User: Which surface of the bacterial large ribosomal subunit protein uL24 does this antibody Fv cover?

Target: MELRTGDRVKVVSGKDRGKESRVAHVYPGKNKVIVEGVATAKRHTKPRGQTMQGGIVDKDMPIDASNVMIVCPSCGPTRIGHQFDMDGRKRRVCVRCGGDL

Starting Fv: VH: DVQLQESGPSLVKPSQTLSLTCSVTGDSVRFGGWSWIRKFPGNRLEYMGYVNYKGDAYYNPSLKSRISITRDTSKNQYYLDLNSVTTEDTATYYCANVGLDYWGQGTLVTVSA VL: DIVLTQSPATLSVTPGNSVSLSCRASQSVDEYVHWYQQKSHESPRLLIKYASELESGIPSRFSGSGSGTDFTLSINSVETEDFGMYFCQQATNGLPTFGGGTKLEIK

The two are predicted to dock like this:
């Protein structure tokens, strides 16, 4: 999984295609992400106690990471490339301009 | 922290080549991408181009026949060459990373006979 | 080429008042507009990313809005250190381009 929490992404497939937001959560082993305001499902909550009414709440559901592209500050939606720094650590870079992602 | 500093001549004669150096500290020019921007006397900014981590350069179409952006990874520097300058190339020249969040201080280059 | 048109060219304001600066794109750039401040004899400073995201360390009196072709930088209660040039910049495809700038000056 190359995406990280906080990445700005654009949804490139599915019903939310064209939406842009931030990655709220990453599921590396499942190759899924939660993107804020994307794949929102309405859930009915049960009433609890005398003062709580049940209601409808929105939950953002996991989507496949392949359904989004990371957004480069310089290039817009792009693919993730890699470079290794002097310490041998892997850096995520925009494949187009080389800028940090 | 990344720091960039421009160096080169402050005066260039028409028809000559303007050559500038950007010295980078806090990161290696082998990584990322590195750009040149200029500001004209009327406060207009023009993005000139960049060189990426593969050494490939991409140029503003208005300059493509006159501009070269290169790098020397052993010196941790990258360069601007602008050929056949005229007085209209008088500007403050900045180096910056491609994310445009780290800028040099800028260097004024005057093109005058 | 995507042309960014900033208006007004000059905006005179008394400190303490609020202002809005306009940036219009010749075609849709989605939210890929960044805003920069440049004071006299200084390098440009990034203020706002992606039309509305405040850069770390920038005072909260700055805000941005817009998408598509119309973008606004707002400064609530202008302070004396805010005077200078403001540029919008697009980052959708090809090379970045800048707007012509708005000069914010004291009234």
């Amino acid at each position: 999984m190359e995406l990280r929490t906080g990445d700005r992404v654009k949804v490139v497939s599915g019903k939310d295609r064209g939406k842009e937001s931030r990655v709220a959560h990453v599921y590396p082993g499942k190759n899924k992400v939660i993107v804020e305001g994307v794949a929102t499902a309405k859930r009915h909550t049960k009433p609890r106690g005398q003062t709580m009414q049940g209601g409808i709440v929105d939950k953002d559901m996991p989507i496949d990471a392949s359904n989004v592209m990371i957004v480069c500050p310089s290039c817009g939606p792009t693919r993730i490339g890699h470079q290794f720094d002097m310490d041998g650590r892997k850096r995520r870079v925009c494949v187009r301009c080389g800028g940090d992602l | 922290d990344v720091q960039l500093q421009e160096s080169g001549p402050s005066l260039v004669k028409p028809s000559q080549t303007l050559s500038l150096t950007c010295s980078v500290t806090g990161d290696s020019v082998r990584f990322g991408g590195w750009s040149w921007i200029r500001k004209f006397p009327g406060n207009r900014l023009e993005y000139m181009g960049y060189v990426n981590y593969k050494g490939d350069a991409y140029y503003n179409p208005s300059l493509k026949s006159r501009i070269s952006i290169t790098r020397d990874t052993s010196k941790n520097q990258y360069y601007l060459d602008l050929n056949s300058v005229t007085t209209e190339d008088t500007a403050t020249y900045y180096c910056a990373n491609v994310g445009l969040d780290y800028w040099g201080q800028g260097t004024l280059v005057t093109v005058s006979a | 080429d995507i042309v960014l048109t900033q208006s007004p060219a000059t905006l005179s304001v008394t400190p303490g008042n609020s202002v809005s600066l306009s940036c219009r794109a010749s075609q849709s750039v989605d939210e890929y507009v960044h805003w920069y401040q440049q004071k006299s004899h200084e390098s440009p400073r990034l203020l706002i990313k992606y039309a509305s995201e405040l850069e770390s360390g920038i005072p909260s009196r700055f805000s941005g809005s817009g998408s598509g072709t119309d973008f606004t930088l707002s400064i609530n209660s202008v302070e004396t250190e805010d005077f200078g040039m403001y540029f919008c910049q697009q980052a959708t495809n090809g090379l970045p381009t800048f707007g012509g700038g708005t000069k914010l000056e004291i009234k």

Model: The light chain covers a charged patch on the target's strands (Arg8, Lys10, Glu20, Arg22) and the stretch from Val71 to Pro77. The heavy chain mainly covers Gln83 to Met86 and the loop around Cys97. All structures and binding effects here are predicted, not measured.

H: and L: mark the antibody's chains, numbered sequentially, and unprefixed residues are the target's. Each variant is compared with the reference, the best design so far.

User: What does H:Gly33→Lys do?

Model: It is predicted to be severely damaging. This CDR-H1 glycine just grazes Cys97 and Gly98, and the variant has no reliable pose. A long, charged side chain probably finds no room against that loop.

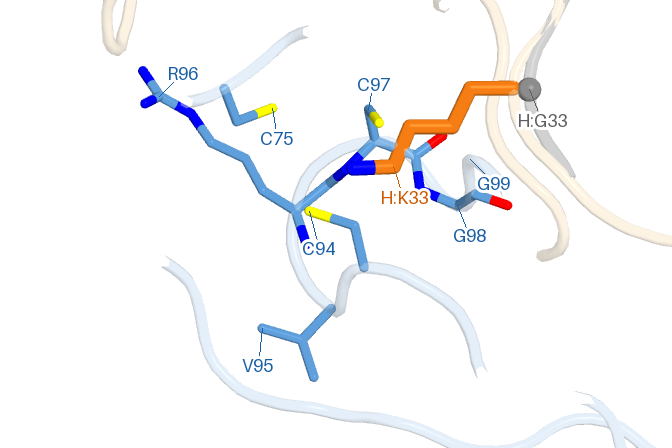
H:Gly33→Lys overlaid on the reference pose near Cys97 and Gly98, with the old residue gray, the new one orange and target residues blue. Each close-up shows one of several predicted models, with close polar atoms joined by dashes; the text goes by what most predictions agree on, which may be fewer bonds.

User: How about L:Tyr50→Lys/L:Ala91→Asp?

Model: The modelled interaction gets weaker. L:Tyr50 in CDR-L2 rests on Arg8, Val71 and Pro73, while L:Ala91 in CDR-L3 touches Ser74 and pairs its backbone with Gly76. The variant's placement is uncertain. Lysine might repel Arg8, or aspartate might be costly to bury.

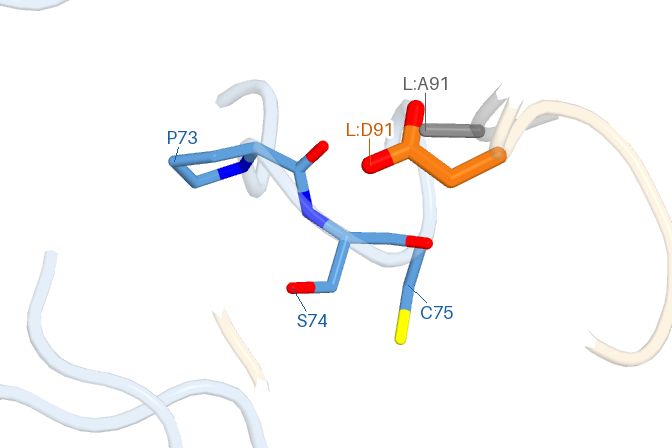
L:Ala91→Asp overlaid on the reference pose beside Pro73, Ser74 and Cys75.

User: And H:Gly33→Val/H:Tyr53→Val?

Model: This pair scores below the reference, with no dependable pose. Valine adds a branched side chain beside Cys97 and removes the CDR-H2 ring that lies against Gln83, Val93 and Gly98. Crowding, lost packing or both could be responsible.

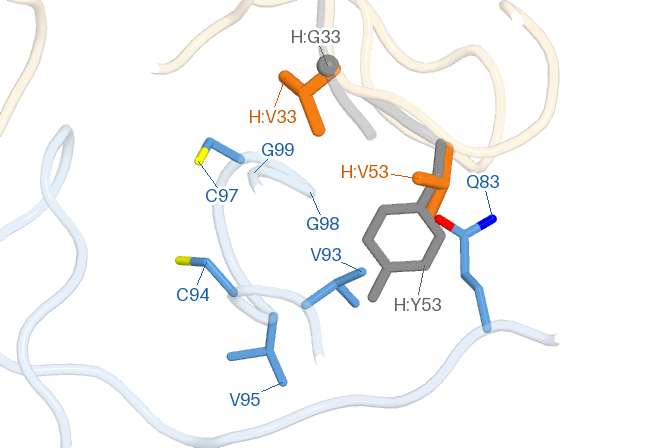
H:Gly33→Val/H:Tyr53→Val overlaid on the reference pose near Gln83, Val93, Cys97 and Gly98.

User: What happens with H:Phe31→Tyr/L:Thr92→Trp?

Model: It is predicted to be deleterious. H:Phe31 in CDR-H1 lies along Gln83 to Met86, and L:Thr92 in CDR-L3 only brushes Cys75 and Gly76. Without a trustworthy pose, the effects of the added hydroxyl and the bulky indole cannot be separated.

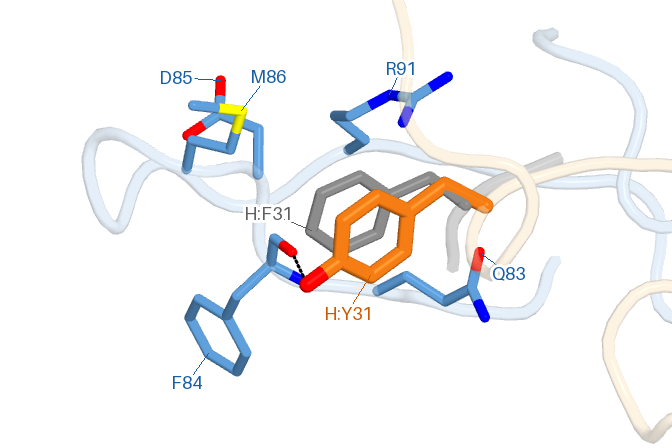
H:Phe31→Tyr with Gln83, Phe84, Asp85 and Met86.

User: What about L:Thr92→Lys/L:Leu95→Ile?

Model: These CDR-L3 mutations are predicted to be neutral and are not kept. Lysine skims Cys75 and Gly76 as threonine does, and neither residue at L:95 steadily touches the target. Both positions appear peripheral.

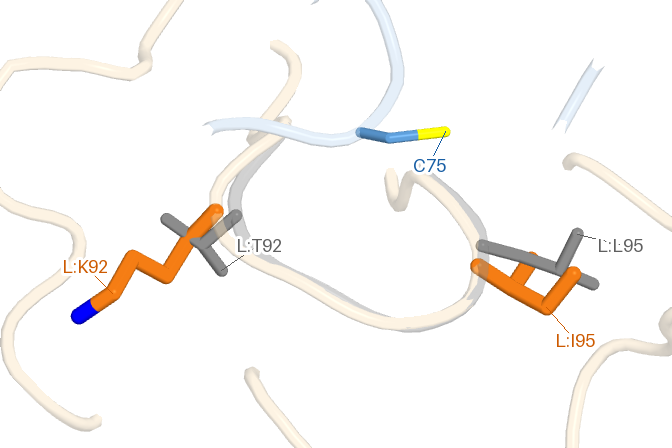
L:Thr92→Lys/L:Leu95→Ile with the target's Cys75.

User: What does H:Tyr53→Ser give?

Model: The prediction is that it is harmful. No clear pose emerges, but serine is probably too short to replace the ring's packing against Gln83, Val93 and Gly98.

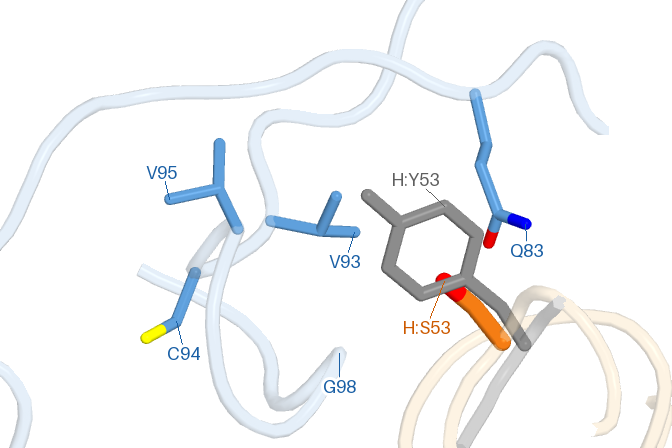
H:Tyr53→Ser near Gln83, Val93 and Gly98.

User: How does L:Tyr50→Thr/L:Gly94→Asp fare?

Model: It scores below the reference and cannot be placed with confidence. Threonine offers less surface than tyrosine to Arg8, Val71 and Pro73, while aspartate replaces a flexible CDR-L3 glycine that grazes Arg96. Both variants lacking L:Tyr50 suggest that its ring matters, though each carries a second mutation.

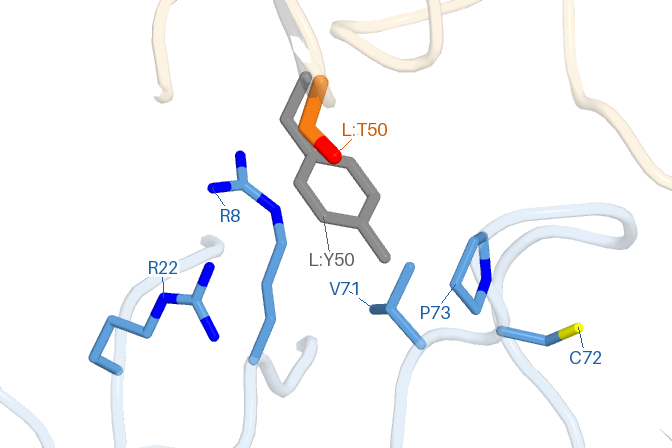
L:Tyr50→Thr overlaid on the reference pose near Arg8, Val71 and Pro73.

User: And H:Gly32→Trp?

Model: The modelled interaction weakens. This CDR-H1 glycine hydrogen-bonds to Gln83 through its backbone, and the variant has no settled pose. Tryptophan may obstruct that close approach or distort the antibody's loop.

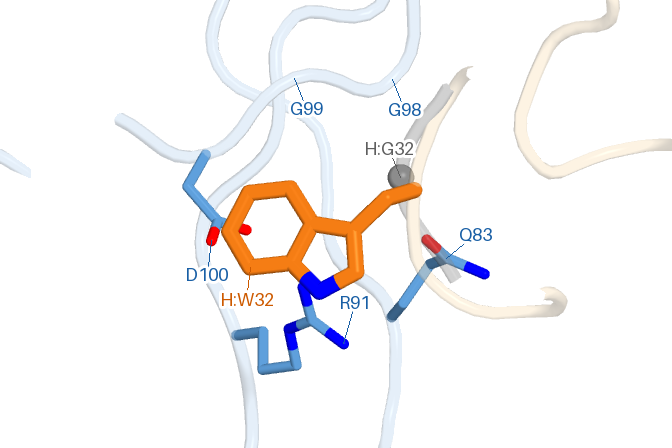
H:Gly32→Trp overlaid on the reference pose near Gln83, Arg91 and Gly98.

User: What is the effect of H:Tyr53→Arg?

Model: It is predicted to be damaging, again without a reliable pose. Arginine is large, but a flexible, charged side chain seems a poor substitute for the ring against Gln83, Val93 and Gly98.

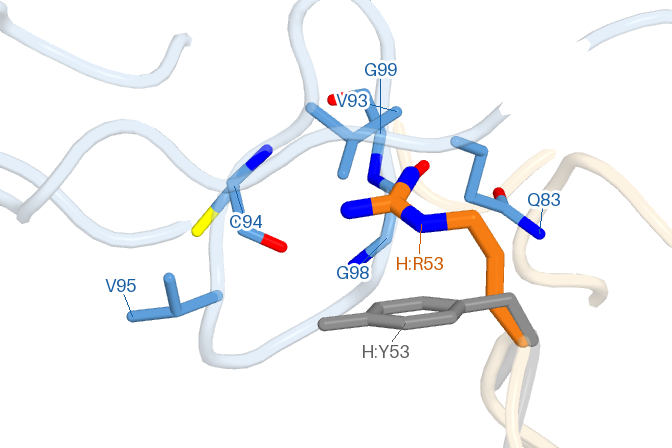
H:Tyr53→Arg overlaid on the reference pose near Gln83, Val93 and Gly98.

User: What about H:Tyr53→Asn/H:Gly99→Gln?

Model: The modelled interaction gets stronger, and this variant becomes the reference. H:Asn53 gives up Val93 but still touches Gly98 and now hydrogen-bonds to Gln83. In CDR-H3, where glycine only brushes Ser74, H:Gln99 lies against Pro73 and hydrogen-bonds to the Asp100 backbone.

Backbone bonds from H:Gly32 to Gln83 and from H:Val98 to Ser74 disappear, as does an unfavorable closeness between L:Asp30 and Glu20. The new amide contacts plausibly outweigh the lost bonds, but neither mutation can be credited alone.

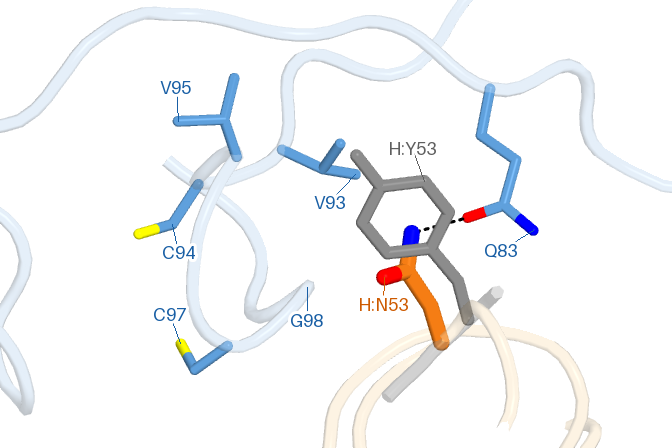
H:Tyr53→Asn with Gln83, Val93 and Gly98.

User: What does L:Glu31→Ser do?

Model: It is predicted to be beneficial and is carried into the reference. The CDR-L1 glutamate forms a salt bridge with Arg8 but sits near the equally negative Glu20. Serine hydrogen-bonds to both. A small neutral side chain seems to suit these mixed charges, even though L:Asp30 moves close to Glu20 again.

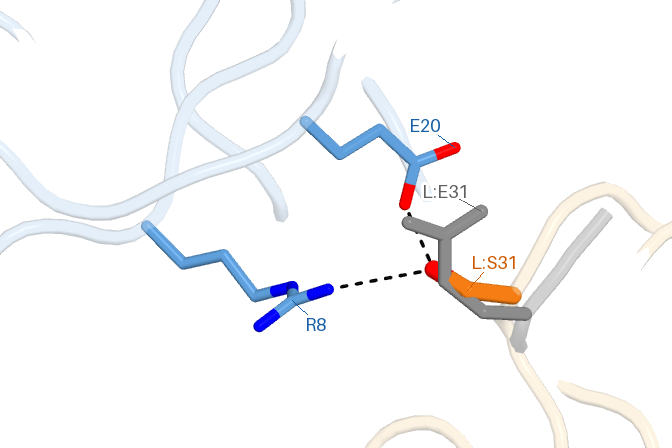
L:Glu31→Ser with Arg8 and Glu20.

User: And H:Arg30→Asn/H:Gly33→Lys?

Model: This scores far below the reference, and no credible pose results. H:Arg30 in CDR-H1 bonds to Gln83 through its backbone, which asparagine could also do. H:Gly33 skirts Cys97 to Gly99, and lysine there is the likelier cause, given its predicted effect alone.

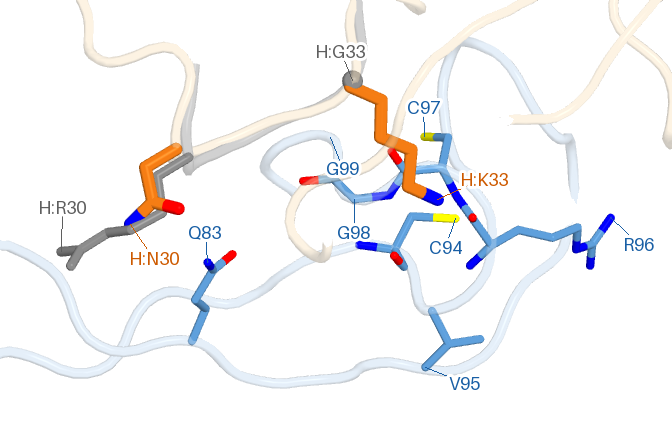
H:Arg30→Asn/H:Gly33→Lys overlaid on the reference pose near Gln83, Cys97 and Gly98.

User: How does L:Asp30→Gly turn out?

Model: It is predicted to be harmful. The CDR-L1 aspartate makes a salt bridge with Lys10 while lying near Glu20, and glycine makes no lasting contact. The attraction to Lys10 apparently outweighs the repulsion, although extra loop flexibility could also contribute.

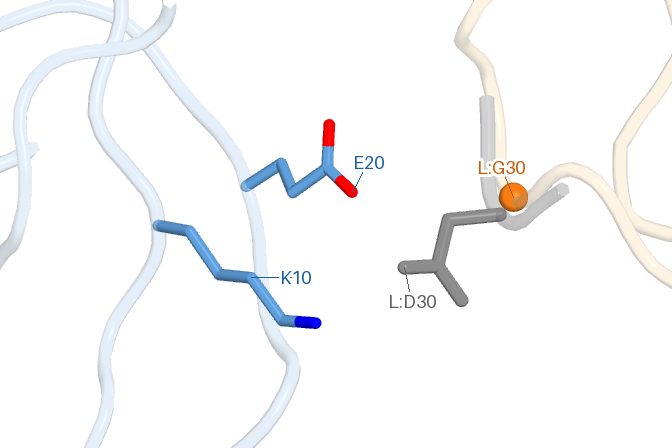
L:Asp30→Gly with Lys10 and Glu20.

User: What about L:Ser31→Trp/L:Gly94→Glu?

Model: The modelled interaction gets weaker. Tryptophan leans on Glu20 but lacks serine's hydrogen bonds to Arg8 and Glu20. Glutamate loses glycine's faint contact with Arg96 and forms no salt bridge. L:Asp30 moves away from Glu20, evidently without compensating. The lost hydrogen bonds are a possible cause, but neither mutation is isolated.

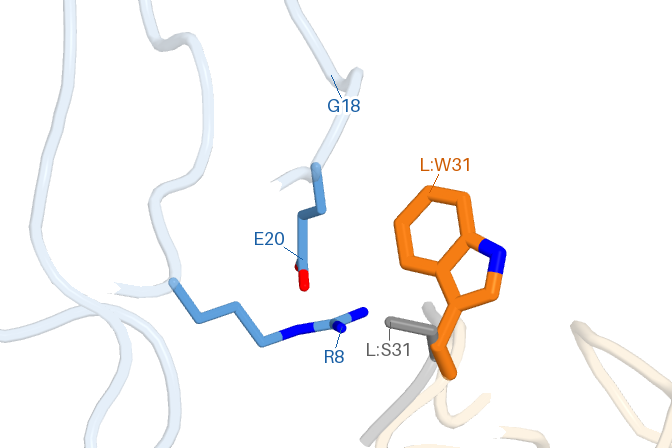
L:Ser31→Trp with Arg8, Gly18 and Glu20.

User: And H:Asp27→Asn/L:Tyr32→Ile?

Model: The pair is predicted to be advantageous and becomes the reference. In CDR-H1, H:Asn27 loses aspartate's salt bridge with Arg91. In CDR-L1, L:Ile32 still packs against Glu20 and Val71, but lacks tyrosine's hydrogen bond to Glu20 and its contact with Pro77. L:Ser31 also loses its earlier hydrogen bonds, while H:Phe31 gains contact with Met86. These changes are mostly losses, so they do not explain the gain or show which mutation supplies it.

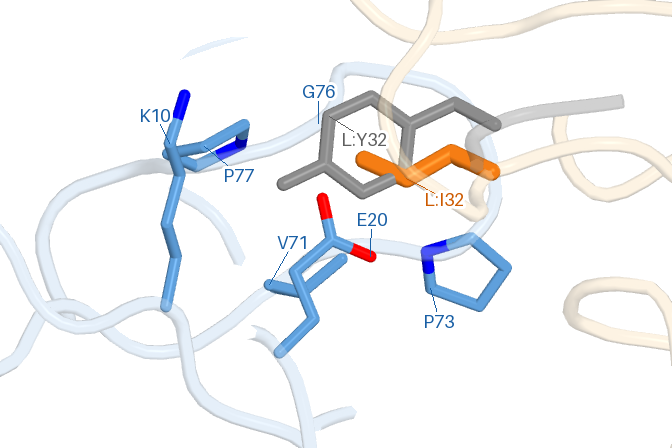
L:Tyr32→Ile with Glu20, Val71 and Pro77.

User: What does H:Arg30→Asn/H:Gly33→Lys do on this reference?

Model: It is again predicted to be strongly deleterious, with no dependable pose. H:Arg30 still bonds to Gln83 in the reference, and H:Gly33 still borders Cys97 to Gly99, so lysine probably meets the same shortage of space.

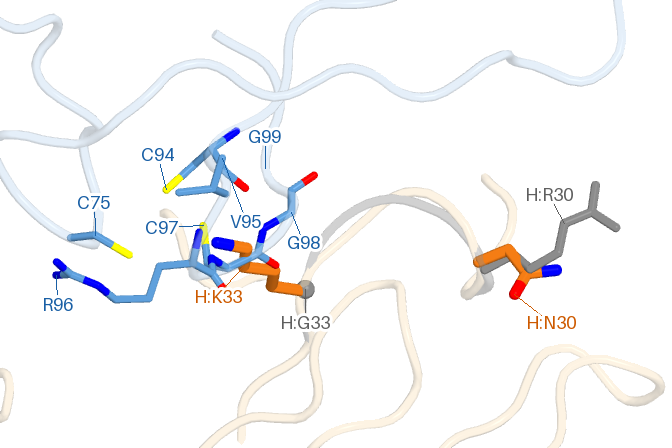
H:Arg30→Asn/H:Gly33→Lys overlaid on the reference pose near Arg96, Cys97, Gly98 and Gly99.

User: And H:Arg30→Asn by itself?

Model: It is predicted to be tolerated, scoring level with the reference, which stays unchanged. The backbone bond to Gln83 survives, as expected for a contact that needs no particular side chain. The framework residue L:Lys49 is no longer near the like-charged Arg22, with no evident benefit. This points to H:Lys33 as the source of the paired variant's large predicted loss.

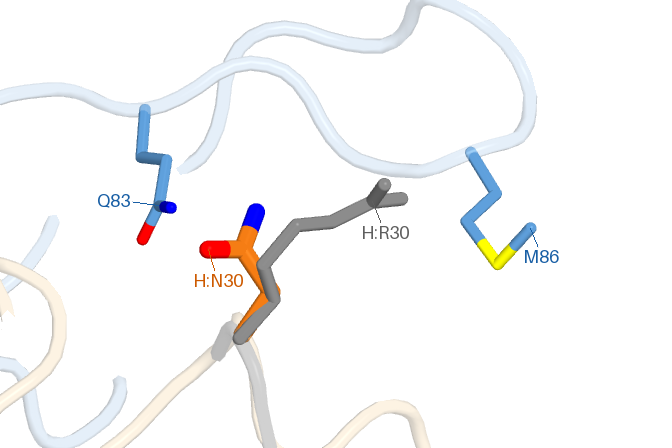
H:Arg30→Asn with Gln83 and Met86.

User: Which design comes out best overall?

Model: The one carrying H:Asp27→Asn/H:Tyr53→Asn/H:Gly99→Gln/L:Glu31→Ser/L:Tyr32→Ile. It scores far above the start in the predictions, with moderate confidence in its interface.

Final Fv: VH: DVQLQESGPSLVKPSQTLSLTCSVTGNSVRFGGWSWIRKFPGNRLEYMGYVNNKGDAYYNPSLKSRISITRDTSKNQYYLDLNSVTTEDTATYYCANVQLDYWGQGTLVTVSA VL: DIVLTQSPATLSVTPGNSVSLSCRASQSVDSIVHWYQQKSHESPRLLIKYASELESGIPSRFSGSGSGTDFTLSINSVETEDFGMYFCQQATNGLPTFGGGTKLEIK

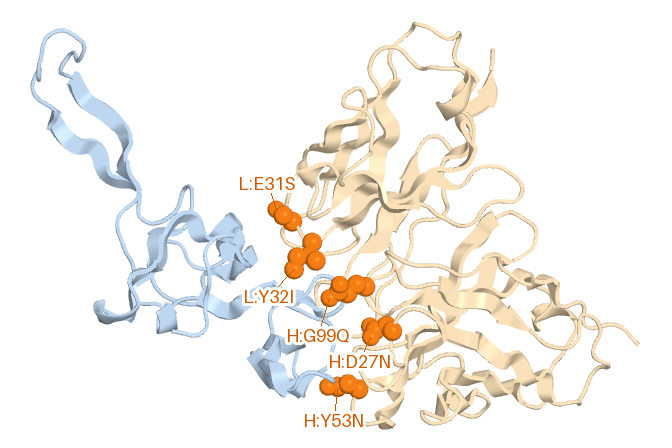
The whole final complex, with the target pale blue, the binder pale orange and side chains that differ from the start as orange spheres.

User: What does this target want from a binder?

Model: On the heavy chain, the predictions favor glycine at H:32 and H:33, close to the Cys97 loop, which H:Tyr50, H:Asn52 and H:Val98 also contact. The H:Phe31 ring covers Gln83, Asp85, Met86 and Arg91. Neutral amides at H:53 and H:99 are favored as a pair, hydrogen-bonding to Gln83 and the Asp100 backbone. H:30 contributes through its backbone and accepts arginine or asparagine.

On the light chain, they favor an acid at L:30 for Lys10 and a small, neutral polar residue at L:31 beside Glu20. Isoleucine at L:32 covers Glu20 and Val71, though it is supported only together with H:Asn27. The best design also retains the L:Tyr50 ring over Val71 and Pro73, L:Glu53 paired with Arg8 and Arg22, and hydrogen bonds from L:His34 and L:Ala91 to the backbone of Pro73 and Gly76.

The predictions argue most strongly against lysine at H:33. They also disfavor tryptophan at H:32, serine or arginine replacing H:Tyr53, removing the L:30 acid, and glutamate at L:31 next to Glu20.